How does a small helical protein grip a surface that is both oily and charged? The site on this target, an HTH marR-type domain-containing protein, mixes leucines and phenylalanines with arginines and glutamates. A binder has to cover the nonpolar groups without crowding them or stranding a charge away from water.

The target sequence is MPPTPRKMTETVTRADLEELSEFRYRLRRFLRRSEECLHAEGITPLQYMLMLHTRAFPDRDWATVGEIAERLQASSPGTVALITRCEAAGLVTRVPGAYDRRHSQVHLTPKGERCLMKVAVFHKSEVQSFGWAFRDKEE

The 67-residue minibinder starts as MSKKEQIFEILIEDLEHMEEQYIQTKVKELEAKGLTEAAKEKAENIKALFEFLRSFLYWAFEEEAKK

Predicted structure:
């Protein structure tokens, strides 16, 4: 939905068409490359998101099951199932809390860390390539 | 509203349209094979991909605004 009506005298310029074309090309390229990157690492986007939110949790490099569920905006049972799949794939481990065994901490394994960093570097690089669309040409 | 903000809103709107079409395509492929649970999981993973793209797009927009 366009945010505001255009003035009757405004037209779509060739430069506008080139920008829209380039954006759509880069978006589809990003989708293809992201799927290839995740496939090469043998992980799914949800597994990646779990590792990202866990490793980047504020002030720590681990998170509890409840904290992960909140970050994913997902149910606790669904989050536990995803953690179990990540654990089976060797990406994370669960560690009991010091005084409360009902609280599980989730930590990335060395494999999980490597997978996360490879995908995160790729995603950061791809997003930075979109900066051209927002750059002022003569500022 | 600045030209940068107009371009950004157009890009976000295009992204939302692309997300819906991409999900529909992949879900229909799997449902045609009778793979209902796989179709649901595929849709969730596609949404996760587009969430990352949206997040990085906002980040890129904010970084360019600082320059």
């Amino acid at each position: 939905m366009p945010p505001t009506p255009r003035k009757m005298t405004e037209t779509v310029t060739r430069a506008d068409l080139e920008e829209l074309s380039e954006f759509r090309y880069r978006l589809r390229r990003f989708l293809r490359r992201s799927e290839e990157c995740l496939h090469a690492e043998g992980i799914t986007p949800l597994q990646y998101m779990l590792m990202l939110h866990t490793r980047a949790f504020p002030d720590r490099d681990w998170a509890t099951v409840g904290e992960i569920a909140e970050r994913l905006q997902a149910s606790s049972p669904g989050t536990v199932a995803l953690i179990t799949r990540c654990e089976a794939a060797g990406l994370v481990t669960r560690v009991p809390g010091a005084y409360d065994r009902r609280h599980s901490q989730v930590h990335l394994t060395p494999k999980g860390e490597r997978c996360l960093m490879k995908v995160a570097v790729f995603h950061k690089s791809e997003v930075q390539s979109f900066g051209w669309a927002f750059r002022d040409k003569e500022e | 509203m600045s030209k940068k903000e107009q371009i950004f809103e157009i890009l976000i709107e295009d992204l939302e349209h692309m997300e819906e079409q991409y999900i529909q395509t992949k879900v229909k492929e799997l449902e045609a094979k009778g793979l209902t649970e796989a179709a649901k999981e595929k849709a969730e993973n596609i949404k996760a991909l587009f969430e990352f793209l949206r997040s990085f797009l906002y980040w890129a927009f904010e970084e360019e605004a600082k320059k």

All structures and binding outcomes here come from computation, not experiment. Each round makes replacements in the binder and is compared with the reference, the best design so far. The first reference is the starting design, which the model cannot place reliably on the target.

If Asn45→Leu/Glu64→Ser were made, would you expect a stronger or weaker binder? Weaker, by prediction. Both replacements lie in the binder's second helix, but neither design docks convincingly, so contacts cannot explain the result. The reference stays.

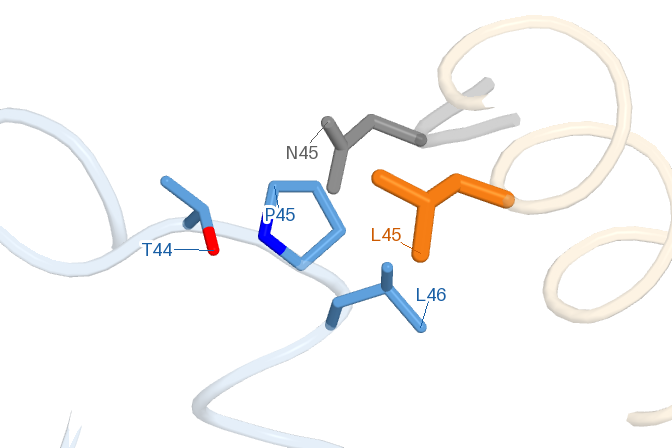
Asn45→Leu near target Thr44, Pro45 and Leu46, with the old side chain gray, the new one orange and the target's residues blue. In every panel, a dashed line is a polar contact in that particular model; the text follows the consensus of the predictions, so the two can differ.

Would Phe56→Val be a step backward? No, a large predicted step forward, and it becomes the reference. The binder now has a well-defined placement, with Val56 of the second helix against target Phe30, His123, Glu126 and Val127. The phenyl ring was probably too bulky to let the helix settle there.

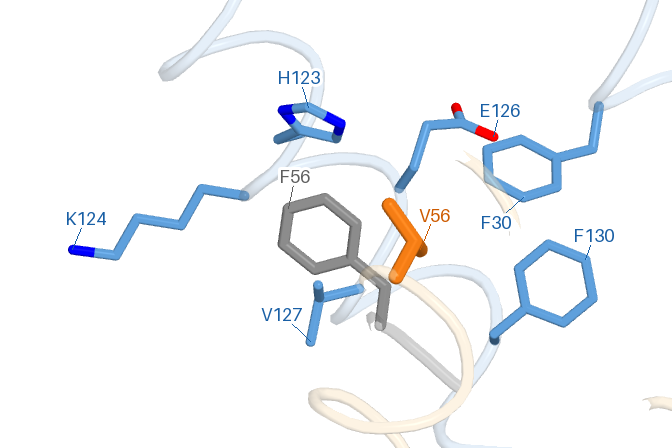
Phe56→Val among target Phe30, His123, Glu126 and Val127.

Is Ala48→Ile/Lys67→Trp deleterious to predicted binding? Yes, severely, and it is dropped. Binder Ala48 sat against target Pro45 and Leu46, and the terminal Lys67 near the like charge of target Arg135. The docking is now uncertain. Isoleucine may overfill a tight spot, though tryptophan could also be responsible.

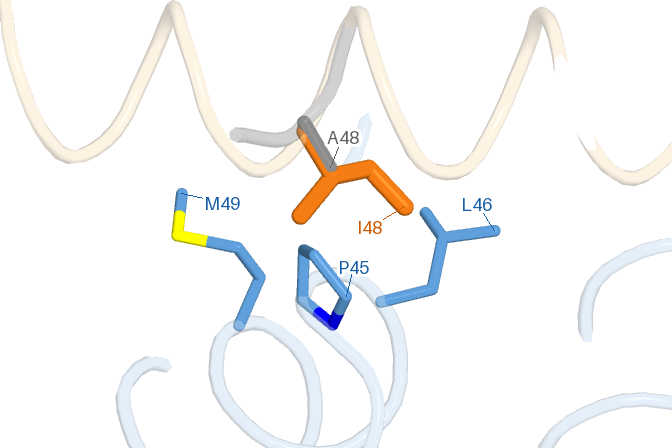
Ala48→Ile, laid onto the earlier design's pose, beside target Pro45, Leu46 and Met49.

Does Ile7→Val/Leu49→Gln make a stronger or weaker binder? Weaker in the model, so the reference holds. In the first helix, the shorter Val7 keeps target Phe134 but loses Phe23. Gln49 keeps target Leu31 and Pro45 but loses Glu35, and binder Phe52 sheds contacts too. Either replacement could be thinning the nonpolar cover.

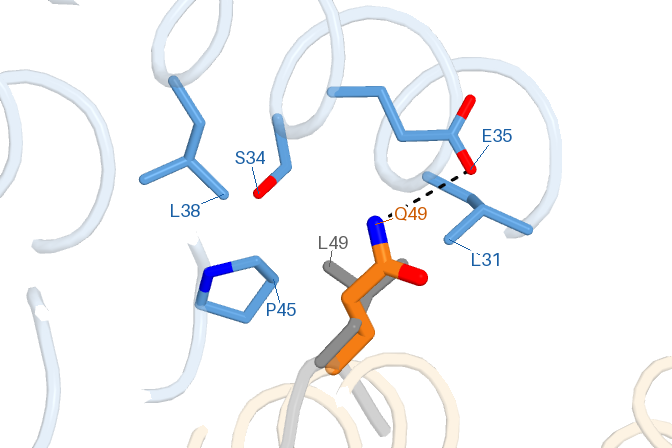
Leu49→Gln near target Leu31, Glu35 and Pro45.

Would Phe50→Glu/Lys67→Gln set the binder back? Yes, predicted binding worsens sharply, and the pair is discarded. Binder Phe50 lay against target Leu31, and the variant has no dependable placement. A carboxylate beside that leucine seems a likelier cause than removing the lysine's charge near target Arg135, but neither is tested alone.

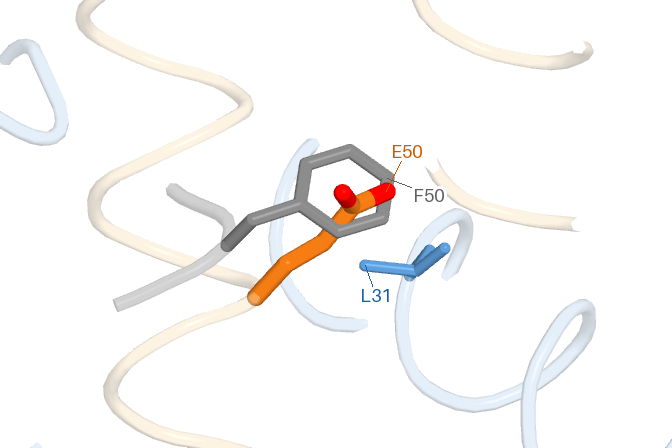
Phe50→Glu beside target Leu31.

Is His17→Gln harmful? No, it is computed to be neutral, and the reference is unchanged. Neither side chain at this first-helix position makes a lasting contact with the target.

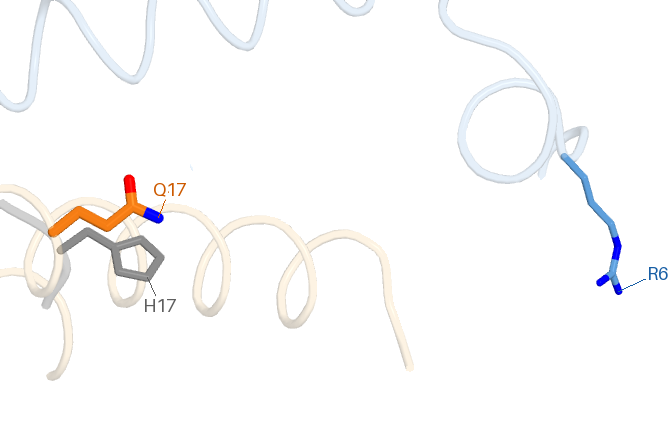
His17→Gln with target Arg6.

With Lys26→Arg, would you expect tighter or looser binding? Neither; the prediction is comparable, and the reference remains. Arg26 forms a salt bridge with target Glu35 that the lysine lacked, and binder Tyr22 reaches target Leu31. An exposed ion pair may earn little because water already satisfies both charges.

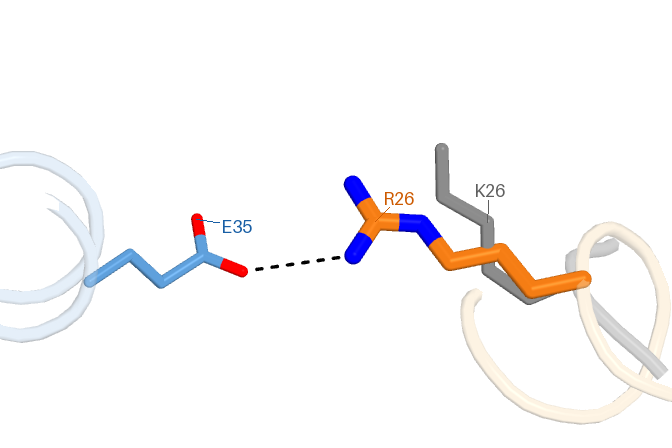
Lys26→Arg beside target Glu35.

Would Leu15→Gln be a step backward? Yes, modelled binding worsens, and the leucine stays. Both side chains touch target Leu27, which binder Leu53 now also reaches. Contact alone is evidently not enough: a polar amide is probably a poorer partner for that leucine.

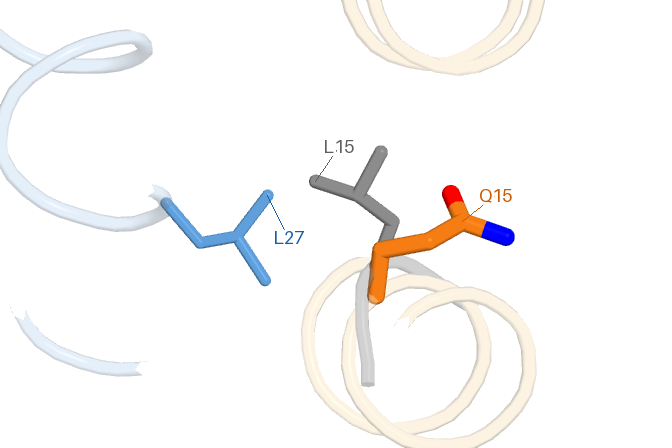
Leu15→Gln beside target Leu27.

Is Leu11→Ile/Leu49→Met deleterious? Yes, by prediction, and it is set aside. Met49 adds target Ser34 to the leucine's contacts, but Ile11 loses target Leu27 while keeping Phe23 and Phe134. The salt bridge from binder Lys3 to target Glu19 also goes. Shape may matter even among similarly oily residues.

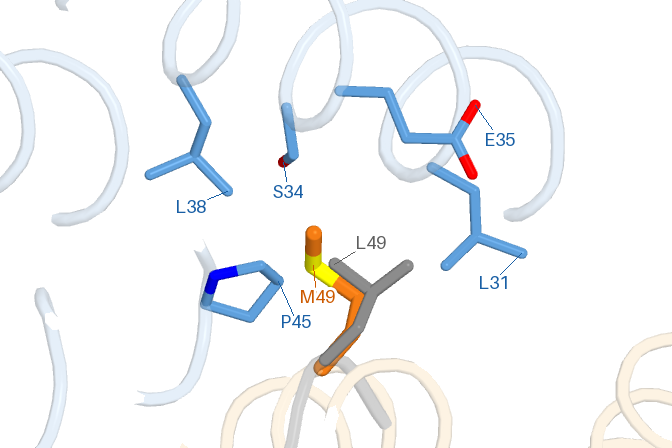
Leu49→Met near target Leu31, Ser34, Glu35 and Pro45.

If Leu49→Ser were made, would the binder be stronger or weaker? Far weaker in the model, so Leu49 is retained. The leucine spanned target Leu31, Glu35 and Pro45, and with serine the binder no longer docks reliably. This single replacement suggests that the spot needs a sizeable nonpolar side chain.

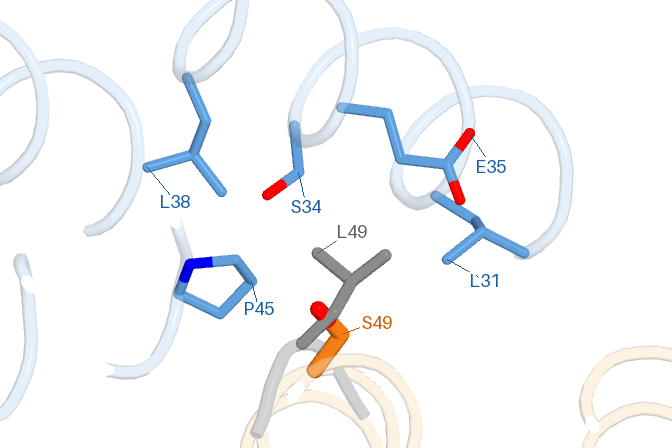
Leu49→Ser near target Leu31, Glu35 and Pro45.

Would Glu13→Trp/Glu51→Met lose ground? Yes, predicted binding falls, and the reference stands. Binder position 13 has no persistent target partner either way, and position 51 only grazes target Met49 before and after. The contacts offer no explanation.

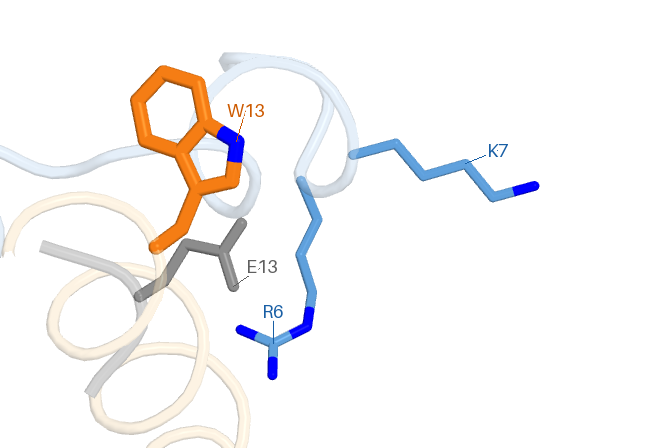
Glu13→Trp with target Arg6 and Lys7.

Is Asp14→Gln detrimental? No, it is predicted to be advantageous and gives the new reference. Gln14, in the first helix, keeps the contact with target Leu27 but gives up the aspartate's salt bridge to target Arg24, and the bridge from binder Lys3 goes too. These losses do not explain a gain, though a neutral amide may be easier to bury beside a leucine.

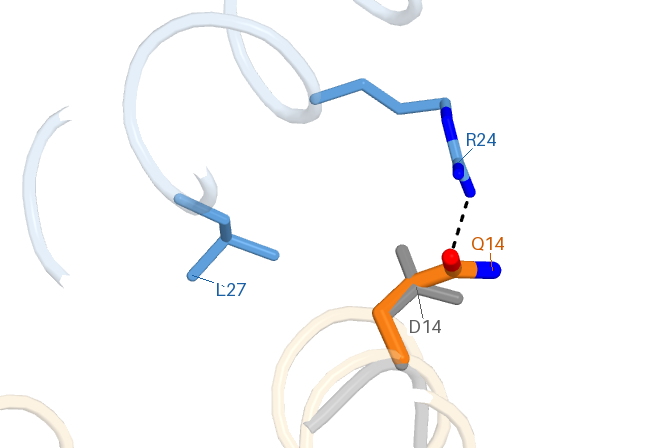
Asp14→Gln beside target Arg24 and Leu27.

Does His17→Gln/Phe52→Ile strengthen or weaken binding? It strengthens it in the model, and both are carried forward. Ile52 keeps target Tyr48 and His123, trading Ser34, Val119 and Phe122 for Pro45 and Met49. Gln17 brushes target Arg24, while binder Ser55 loses its hydrogen bond to His123. Since His17→Gln was neutral alone, a better-fitting isoleucine is the likelier cause, although that test used an earlier reference.

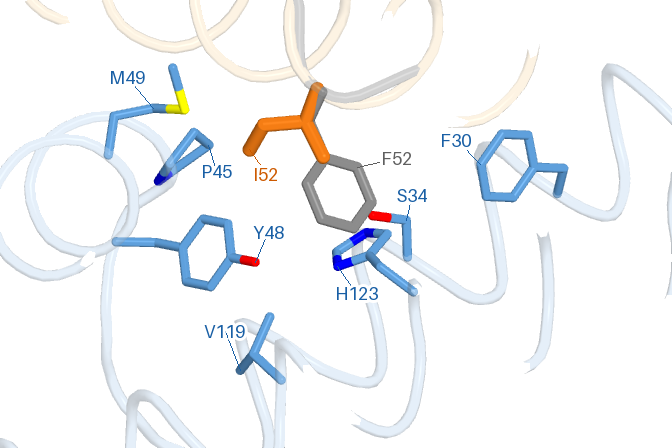
Phe52→Ile among target Pro45, Tyr48, Met49 and His123.

Would Met18→Phe/Val56→Ile be a step backward? Yes, computed binding worsens, and neither is kept. Phe18 retains target Leu27, Arg28 and Leu31 but loses Arg24, while Ile56 touches the same residues as valine. The second helix gains contacts elsewhere and the first loses some, so added bulk at either position may shift the binder.

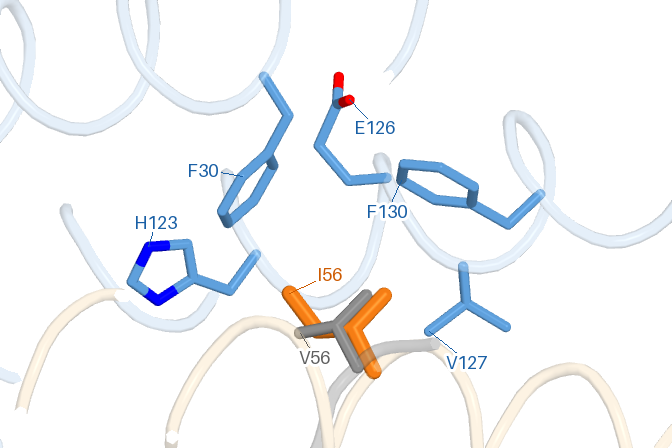
Val56→Ile among target Phe30, His123, Glu126 and Val127.

Is Gln14→Met/Glu44→Val/Phe61→Ile/Glu63→Gly deleterious? Yes, in the prediction, so the reference is kept. Met14 adds target Phe23 and Arg24 to Leu27, Val44 still skims target Leu46, and Ile61 still meets target Phe134. Gly63 loses a faint touch on target Val127 and may loosen its helix, but no single replacement can be blamed.

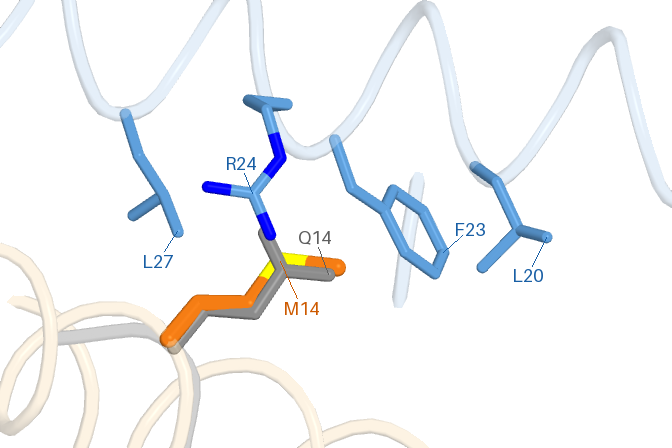
Gln14→Met near target Leu20, Phe23, Arg24 and Leu27.

With Met18→Val/Lys26→Arg/Glu44→Gly/Leu53→Ala, would you expect a stronger or weaker binder? Stronger, by prediction, and all four enter the reference. Val18 keeps target Arg24 and Leu27 but releases Arg28 and Leu31, and Ala53 keeps target Phe30 but releases Leu31. Arg26 pairs with target Glu35, and Gly44, like the glutamate, only grazes target Leu46. Binder Gln14 now reaches target Leu20 and Phe23 and hydrogen-bonds to Arg24, while other first-helix contacts lapse. Smaller side chains may let the helices reseat, though the credit cannot be divided.

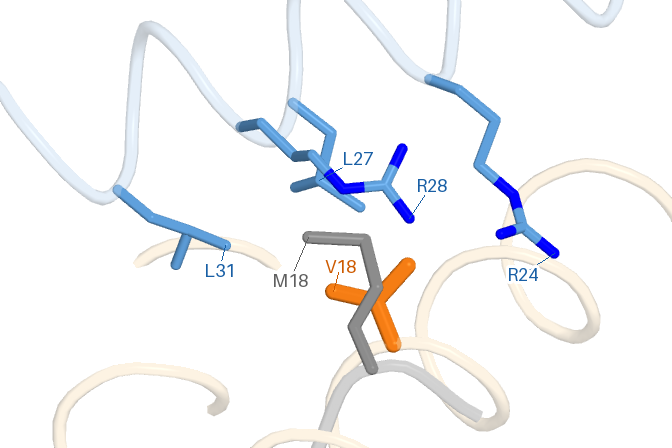
Met18→Val near target Arg24, Leu27, Arg28 and Leu31.

Would Phe8→Leu/Phe50→Gln be a setback? Yes, a large predicted one, and both phenylalanines stay. Leu8 still meets target Phe134, but Gln50 hardly reaches target Leu31, and binder Gln14 loses target Leu20 and Phe23. Both polar replacements at position 50 accompany steep declines, which hints that its ring matters, though each came with another change.

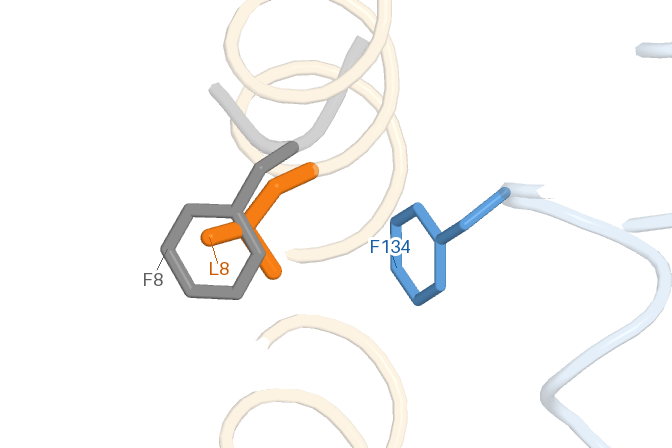
Phe8→Leu beside target Phe134.

The best design overall comes from the Met18→Val/Lys26→Arg/Glu44→Gly/Leu53→Ala round and also carries Phe56→Val, Asp14→Gln and His17→Gln/Phe52→Ile. It has a confidently modelled interface and is predicted to bind far better than the start.

Its sequence is MSKKEQIFEILIEQLEQVEEQYIQTRVKELEAKGLTEAAKEKAGNIKALFEIARSVLYWAFEEEAKK

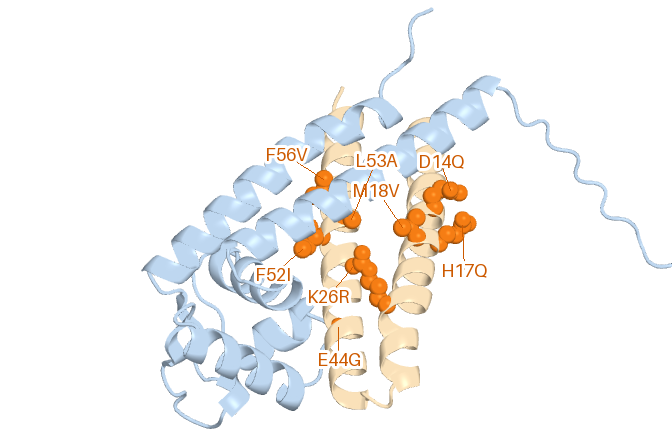
The final complex, with the target pale blue, the binder pale orange and side chains that differ from the start as orange spheres.

What does this target want, then? The predictions favor a nonpolar face across two helices, with each side chain sized to its spot. The clearest preferences are compact valine at binder position 56, against target Phe30 and Val127, and leucines at 49, against target Leu31 and Pro45, and at 15, against target Leu27. Binder Ile7, Phe8, Leu11, Leu57, Ala60 and Phe61 gather around target Phe134. Less certainly, since they changed in company, the binder does well with Phe50, Ile52 and small residues at 18, 48 and 53.

Along the polar rim, the predictions favor glutamine over aspartate at binder position 14, and the final Gln14, Gln17 and Gln21 hydrogen-bond to target Arg24 or Arg28. Binder Arg26 and Glu64 pair with target Glu35 and Arg135, but a salt bridge alone does not guarantee a predicted gain. The computed outcomes argue against a bulky ring at 56 and against polar side chains at 15, 49 and probably 50.